The target is the signal recognition particle 19 kDa protein from Methanomicrobiales.

Target sequence: MAAGECIIYPCYFNAAYSRAEGRRVPRSIGVKAPVLTDLERALKKSGIPFRAEDKHHPAHWTRREGRLVVEWKEKKELLIRKVAQRLEARK

Starting nanobody binder, numbered sequentially along the chain: QVQLVESGGGLVQTGDSLRLSCAASGRTSSIHLMGWFRQAPGKERELVAAIDWSDGDPYYADFAKGRFTISRDNAKNMLYLRMSSLKPEDTAVYYCAASVSKIWNLDASNFAYWGQGTQVTVSS

The two are predicted to dock like this:
């Protein structure tokens, strides 16, 4: 993995998924049925560079949810929280 | 492959409003991002605003928030920047720019196509 990049998947934020299914946030801050474009919008509104890839999370190999490769130099947990906050925000 | 032509610049006074336009032509179906950059004498070029060409989601530099509005007209392949409450500090050459990269990044290096620029001068 290139330095300053990390990967995020929609399943990280899915309140209906177990942690074994890939959820990385508490169910209370997760959202219903997140899709890749939800994550893209959150990153765009935060000004965070990324690219989309047609790859899937290992726990969901039969699904083609996609993933984002994000330019991020801090801890991945901070990115995940920032995206989760944007997914919950009402605009 | 993509040509960009700006218009709408000029001399205005502090507090005035001005609308810049950018006409895109050529292989416009390849455009993913468009934006406005500006460059004042002796300064580096800086982002003013950008917009996702497919869904119209905008991003603004801090100095532009609340004063400038980026918008688009996909049918006409036009990009606009409405500037209000103009200040002498806004004096610069304004450039229209387009990116055909699948990488979403607002840095100037991500934009392959540039217009010739239009001068905006704000007098006190």
């Amino acid at each position: 993995m290139a330095a300053g990049e990390c990967i995020i998947y929609p399943c990280y934020f899915n309140a209906a998924y177990s942690r074994a299914e890939g959820r990385r946030v508490p169910r209370s801050i997760g959202v219903k049925a997140p899709v890749l474009t939800d994550l893209e919008r959150a990153l765009k509104k935060s000004g965070i560079p990324f690219r989309a890839e047609d790859k899937h999370h290992p726990a969901h190999w039969t699904r083609r949810e996609g993933r984002l490769v994000v330019e991020w130099k801090e801890k991945k947990e901070l990115l995940i929280r920032k995206v989760a906050q944007r997914l919950e925000a009402r605009k | 492959q993509v040509q960009l032509v700006e218009s709408g610049g000029g001399l205005v006074q502090t507090g005035d409003s001005l609308r810049l336009s950018c006409a895109a032509s050529g292989r416009t179906s390849s455009i993913h991002l468009m934006g406005w950059f500006r460059q004042a004498p002796g300064k580096e070029r800086e982002l003013v605003a950008a917009i996702d060409w497919s869904d119209g989601d905008p991003y603004y530099a801090d100095f532009a928030k609340g004063r400038f509005t980026i918008s688009r007209d996909n049918a006409k392949n036009m990009l606009y920047l409405r500037m209000s409450s103009l200040k002498p500090e806004d004096t610069a050459v304004y450039y229209c720019a387009a990116s055909v990269s699948k990488i979403w990044n607002l840095d100037a290096s991500n934009f392959a196509y540039w217009g010739q620029g239009t001068q905006v001068t704000v007098s006190s």

All structures and effects on binding are computed rather than measured, and reflect how a model judges each interface.

## Mutant 1: Asp52Glu and Trp104Arg

Combining Asp52Glu in CDR2 with Trp104Arg in CDR3 is predicted to impair binding severely. In the starting nanobody, Asp52 forms a salt bridge with target Lys44, while Trp104 packs against target Lys44, Gly47, Ile48 and Phe50 and shares a backbone hydrogen bond with Phe50. The mutant has no reliable pose. Arginine may be a poor substitute for a broad ring beside a basic helix, although the longer acid could also contribute. The starting sequence remains the working design.

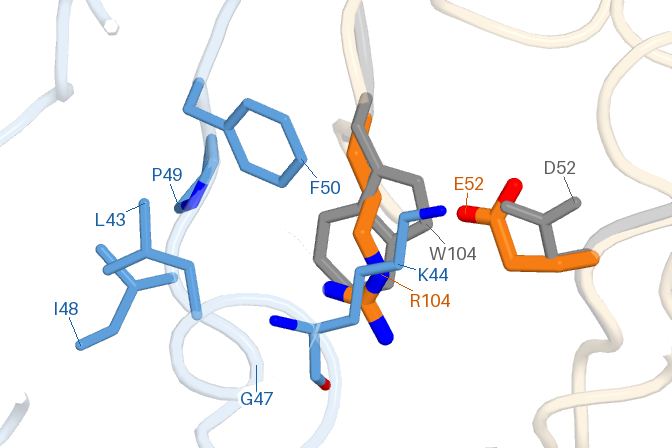
Trp104Arg and Asp52Glu, overlaid on the earlier pose near target Lys44 and Gly47 to Phe50, with old side chains gray, new ones orange and target residues blue. Throughout, dashed lines are the polar contacts of just the one model drawn; only those that persist from model to model count as bonds in the text.

## Mutant 2: Asp52Tyr and Asp55Arg

With Asp52Tyr and Asp55Arg in CDR2, the nanobody is a far poorer predicted binder and cannot be placed with confidence. Asp52 pairs with target Lys44, which Asp55 only grazes. Replacing both acids with a bulky ring and a positive charge plausibly makes the loop less complementary to that lysine. Neither mutation is kept.

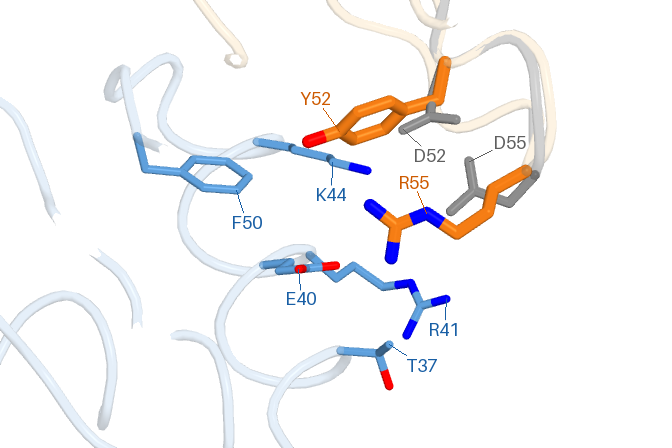
Asp52Tyr and Asp55Arg, overlaid on the earlier pose near target Glu40, Arg41 and Lys44.

## Mutant 3: His32Asn and Asp57Tyr

His32Asn in CDR1 and Asp57Tyr in CDR2 are together predicted to improve binding. Position 57 trades a salt bridge with target Arg41 for packing against Arg41 and Lys45, whose long aliphatic stems can support a ring. Position 32 makes no consistent contact in either form, so tyrosine is the likelier cause, though it is not tested alone. This mutant becomes the working design.

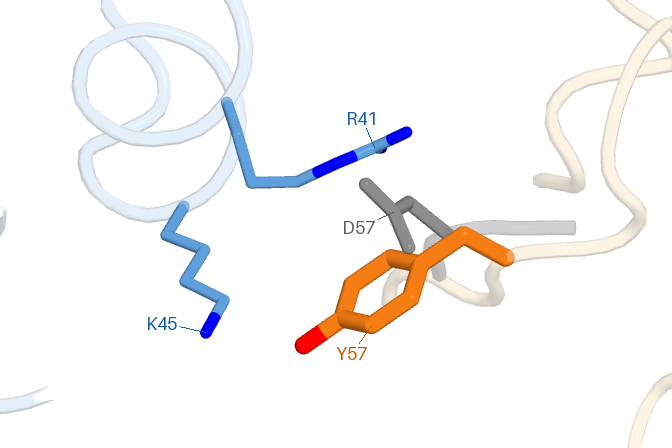
Asp57Tyr with target Arg41 and Lys45.

## Mutant 4: Asp55Glu and Tyr57Phe

The predicted effect of Asp55Glu with Tyr57Phe is negative. Glu55 forms a salt bridge with target Arg41, which Asp55 hardly reaches. However, Phe57 packs on target Lys44 and Lys45 instead of Arg41 and Lys45, and the binder's Tyr59 shifts from target Lys44 to Gly47. These contacts do not clearly explain the decline, and the working design is unchanged.

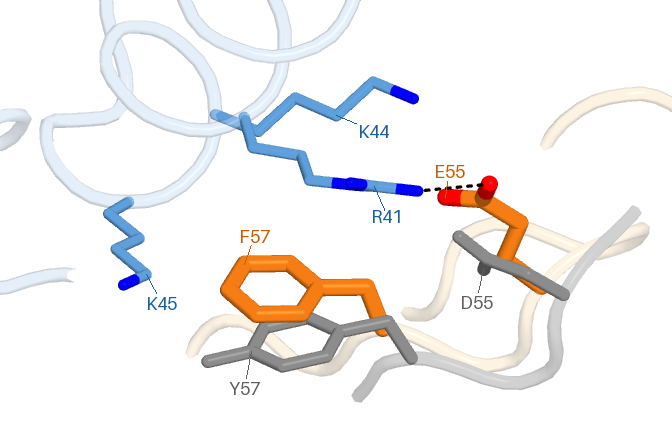
Tyr57Phe and Asp55Glu with target Arg41, Lys44 and Lys45.

## Mutant 5: Asp55Tyr and Ile103Asp

Asp55Tyr, paired with Ile103Asp in CDR3, is predicted to be strongly deleterious, and no dependable pose emerges. Both original residues are peripheral, with Asp55 brushing target Arg41 and Ile103 brushing target Phe50, Arg51 and Glu71. Removing an acid near the basic helix or adding one near Glu71 could be responsible. Both mutations are discarded.

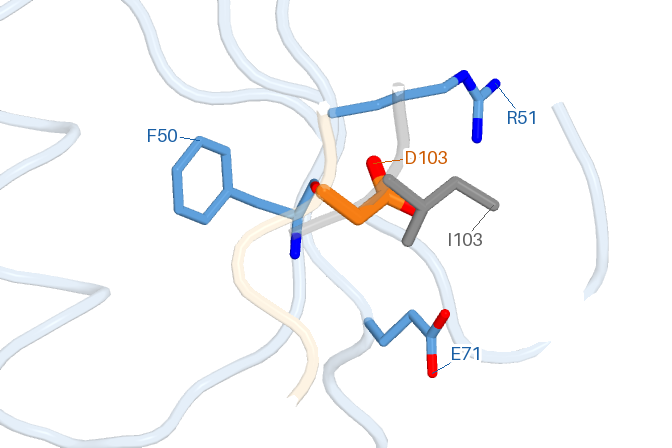
Ile103Asp, overlaid on the earlier pose near target Phe50, Arg51 and Glu71.

## Mutant 6: Asp52Thr and Tyr57Leu

Introducing Asp52Thr and Tyr57Leu gives a better predicted binder. Thr52 packs against target Lys44, and the binder's Asp55 takes over the salt bridge to it. Leu57 touches target Lys44 as well as Arg41 and Lys45, while the binder's Tyr59 moves from Lys44 to Gly47. CDR2 thus appears to cover the nonpolar stems of the helix residues without giving up a charge pair. Both mutations enter the working design.

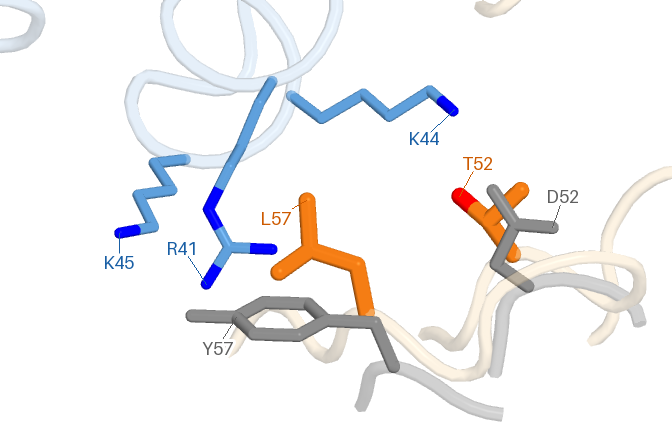
Tyr57Leu and Asp52Thr with target Arg41, Lys44 and Lys45.

## Mutant 7: Leu57Trp and Tyr59Met

Leu57Trp and Tyr59Met, both in CDR2, have a strongly negative predicted effect and leave the pose uncertain. Tryptophan may be too large for leucine's place against target Arg41, Lys44 and Lys45, and methionine lacks the flat ring that Tyr59 rests on target Lys45 and Gly47. The pair is not retained.

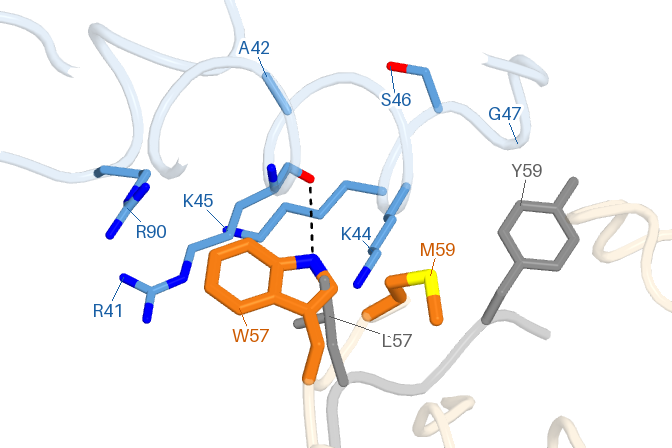
Leu57Trp and Tyr59Met near target Arg41 and Lys44 to Gly47.

## Mutant 8: Leu57Asp and Ile103Tyr

Predicted binding is greatly impaired by Leu57Asp with Ile103Tyr, despite new polar contacts. Asp57 forms a salt bridge with target Lys44, and the binder's Thr52 hydrogen bonds to the same lysine. Whereas Ile103 packs only on target Arg51, Tyr103 packs on Phe50, Arg51 and Glu71 and hydrogen bonds to Glu5 and Arg51. These gains may not offset the loss of leucine's packing and of the binder's Tyr59 contact with target Gly47. The working design stands.

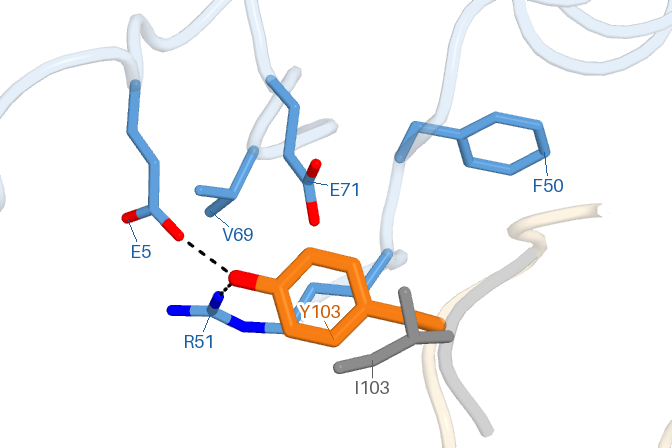
Ile103Tyr with target Glu5, Phe50, Arg51 and Glu71.

## Mutant 9: Tyr59Arg and Asn105Lys

Tyr59Arg together with Asn105Lys in CDR3 yields a much poorer predicted binder with no trustworthy pose. Tyr59 had lain against target Lys45 and Gly47, and Asn105 against target Pro49. Arginine near Lys45 could be repelled, but this mutant alone cannot separate the two mutations, and it is set aside.

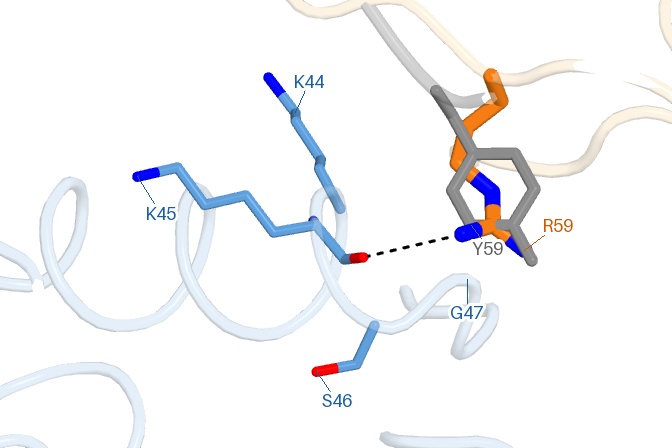
Tyr59Arg near target Lys44, Lys45, Ser46 and Gly47.

## Mutant 10: Trp104Ile

On its own, Trp104Ile is predicted to be highly deleterious, and the complex no longer adopts a confident pose. Isoleucine is hydrophobic but probably cannot span target Lys44, Gly47, Ile48 and Phe50 as the indole does. Its branching might also disturb the backbone hydrogen bond to Phe50. Trp104 is retained.

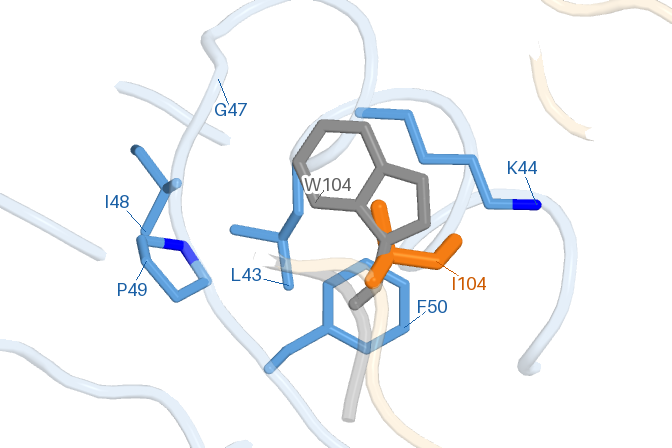
Trp104Ile, overlaid on the earlier pose near target Lys44 and Gly47 to Phe50.

## Mutant 11: Asp55Gln and Leu57Ile

Asp55Gln and Leu57Ile are predicted to impair binding sharply, with no well-defined pose. Neutral glutamine cannot keep the salt bridge to target Lys44. Isoleucine branches closer to the backbone than leucine and may fit less well against target Arg41, Lys44 and Lys45. Either could account for the result, and neither is adopted.

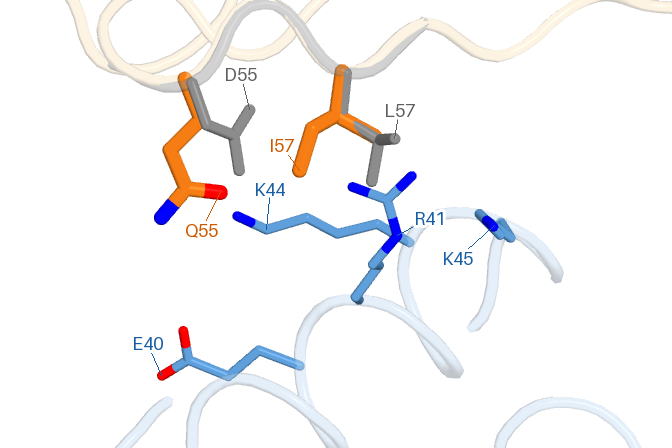
Leu57Ile and Asp55Gln, overlaid on the earlier pose near target Arg41, Lys44 and Lys45.

## Mutant 12: Ile103Leu and Asn105Phe

For Ile103Leu with Asn105Phe, the predicted effect is large and negative. Ile103 had packed on target Arg51 and Asn105 on target Pro49, but the mutant cannot be positioned reliably. Added hydrophobic bulk may not suit this partly charged surface, though the contacts offer no firm explanation. The working design is kept.

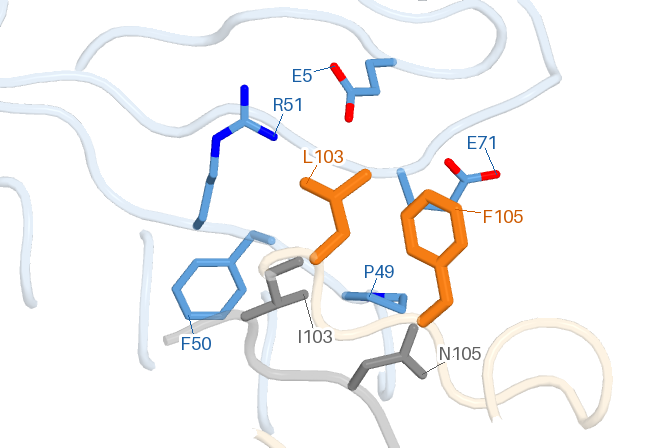
Asn105Phe and Ile103Leu near target Pro49, Phe50, Arg51 and Glu71.

## Mutant 13: Asn105Lys

Asn105Lys alone is predicted to be beneficial. Lysine preserves the packing on target Pro49 and extends to target Glu71, packing against it and forming a salt bridge. Its length and charge both seem to suit the site. The comparison also implicates Tyr59Arg in the decline of mutant 9. Lys105 joins the working design.

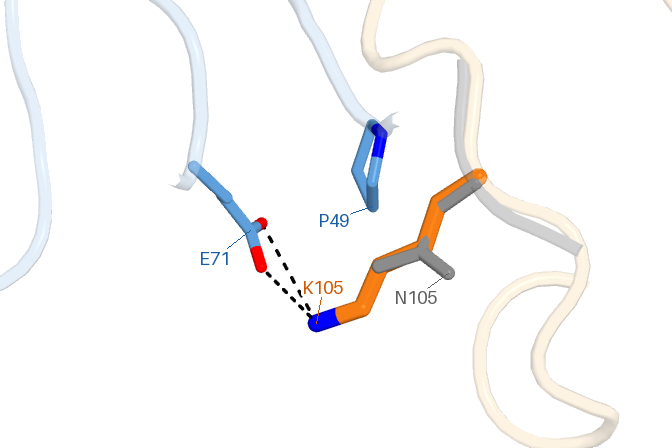
Asn105Lys with target Pro49 and Glu71.

## Mutant 14: Lys102Trp

Lys102Trp in CDR3 makes the nanobody a far poorer predicted binder. Both side chains only skim target Phe50 and Arg51, so direct contacts do not explain the loss. An effect on the loop's conformation is possible, and Lys102 stays.

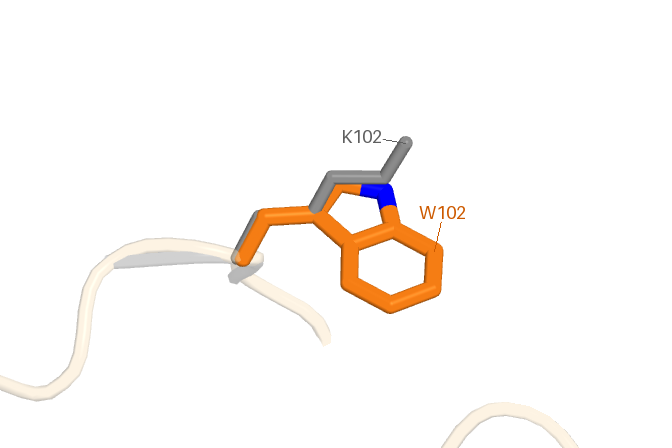
Lys102Trp, with no target residue close enough to be drawn.

## Mutant 15: Tyr59Phe and Trp104Tyr

The combination of Tyr59Phe and Trp104Tyr is predicted to impair binding. Tyr104 keeps tryptophan's packing partners and the backbone bond to target Phe50, and adds a hydrogen bond to the backbone of target Lys44. Phe59 retains target Gly47 but exchanges Lys45 for Ser46. The milder loss than with Trp104Ile suggests that another aromatic ring partly substitutes at 104. The mutant is not carried forward.

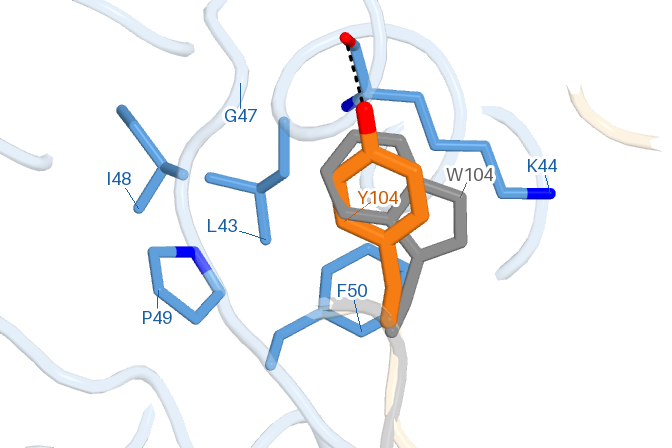
Trp104Tyr with target Lys44, Gly47, Ile48 and Phe50.

## Mutant 16: Leu57Val and Lys105Val

Leu57Val with Lys105Val has a markedly negative predicted effect. Val57 still touches target Arg41, Lys44 and Lys45, and the binder's Tyr59 gains target Ser46, but Val105 keeps only target Pro49. The lost salt bridge to Glu71 probably matters, perhaps along with looser packing by the smaller residue at 57. Neither valine is kept.

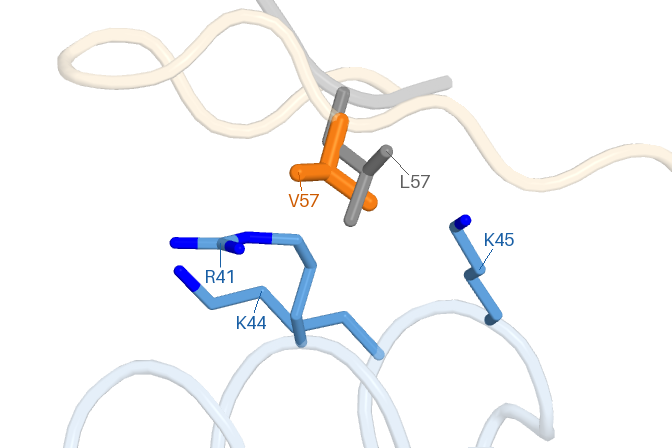
Leu57Val with target Arg41, Lys44 and Lys45.

## Mutant 17: Ile103Tyr and Lys105Ser

A poorer predicted binder results from Ile103Tyr and Lys105Ser. Where Ile103 makes only glancing contacts, Tyr103 packs on target Pro49 and Phe50 and hydrogen bonds to Glu71. The binder's Tyr59 again gains target Ser46. Ser105 touches Pro49 but cannot form lysine's salt bridge, a loss the new contacts apparently do not repay. The working design is unchanged.

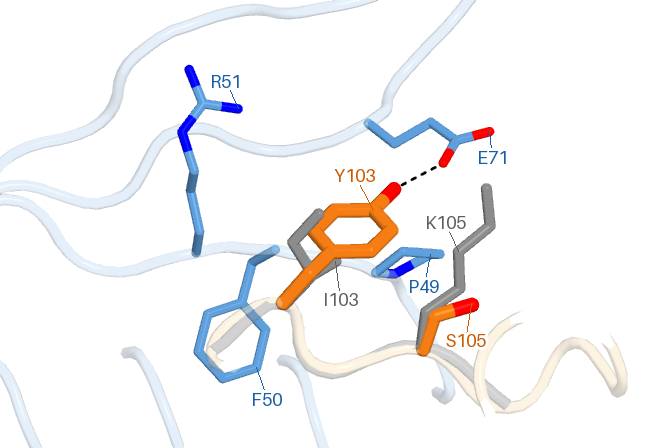
Ile103Tyr and Lys105Ser with target Pro49, Phe50, Arg51 and Glu71.

## Mutant 18: Tyr59Lys and Ile103Glu

Tyr59Lys and Ile103Glu are predicted to be severely deleterious, leaving no credible pose. Lys59 replaces the ring that packs on target Lys45 and Gly47, and Glu103 introduces an acid where isoleucine grazes target Phe50, Arg51 and Glu71. Each could meet a like charge, echoing mutants 9 and 5, respectively. Both are discarded.

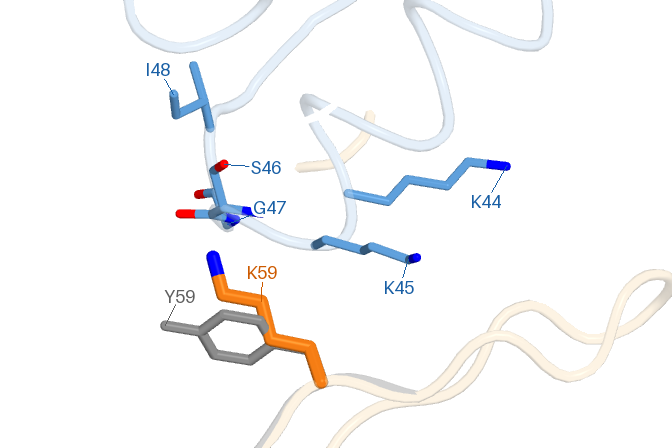
Tyr59Lys, overlaid on the earlier pose near target Lys44 to Ile48.

## What the predictions favor

The best design is mutant 13, which carries His32Asn, Asp52Thr, Asp57Leu and Asn105Lys. It is a far better predicted binder than the starting nanobody, and its interface is modelled with confidence.

Final sequence: QVQLVESGGGLVQTGDSLRLSCAASGRTSSINLMGWFRQAPGKERELVAAITWSDGLPYYADFAKGRFTISRDNAKNMLYLRMSSLKPEDTAVYYCAASVSKIWKLDASNFAYWGQGTQVTVSS

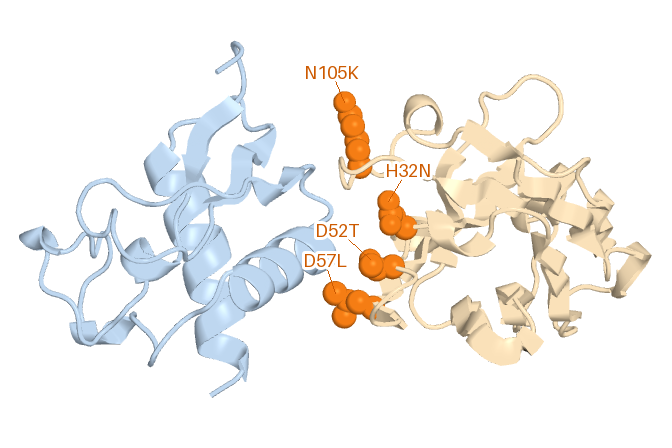
The final complex, with the target pale blue, the binder pale orange and side chains that differ from the start shown as orange spheres.

Against the target's basic helix, the predictions favor nonpolar packing alongside a charge pair. In the binder's CDR2, a small Thr52 and an acidic Asp55 engage target Lys44, Leu57 covers Arg41, Lys44 and Lys45, and Tyr59 rests on Lys45 and Gly47. These preferences come from paired mutations, so individual contributions remain uncertain. Single mutations give firmer support in CDR3, where position 104 favors a large aromatic residue, preferably tryptophan, against target Lys44, Gly47, Ile48 and Phe50, and position 105 favors a long, positive lysine that crosses Pro49 to Glu71.

The predictions argue against isoleucine at binder position 104, tryptophan at 102 and a positive charge at 59. Less certainly, they disfavor removing the acid at 55, adding one at 103, or replacing Leu57 with an acidic, very bulky or beta-branched residue. Extra polar contacts do not appear to compensate for giving up the packing on the helix or the salt bridge to target Glu71.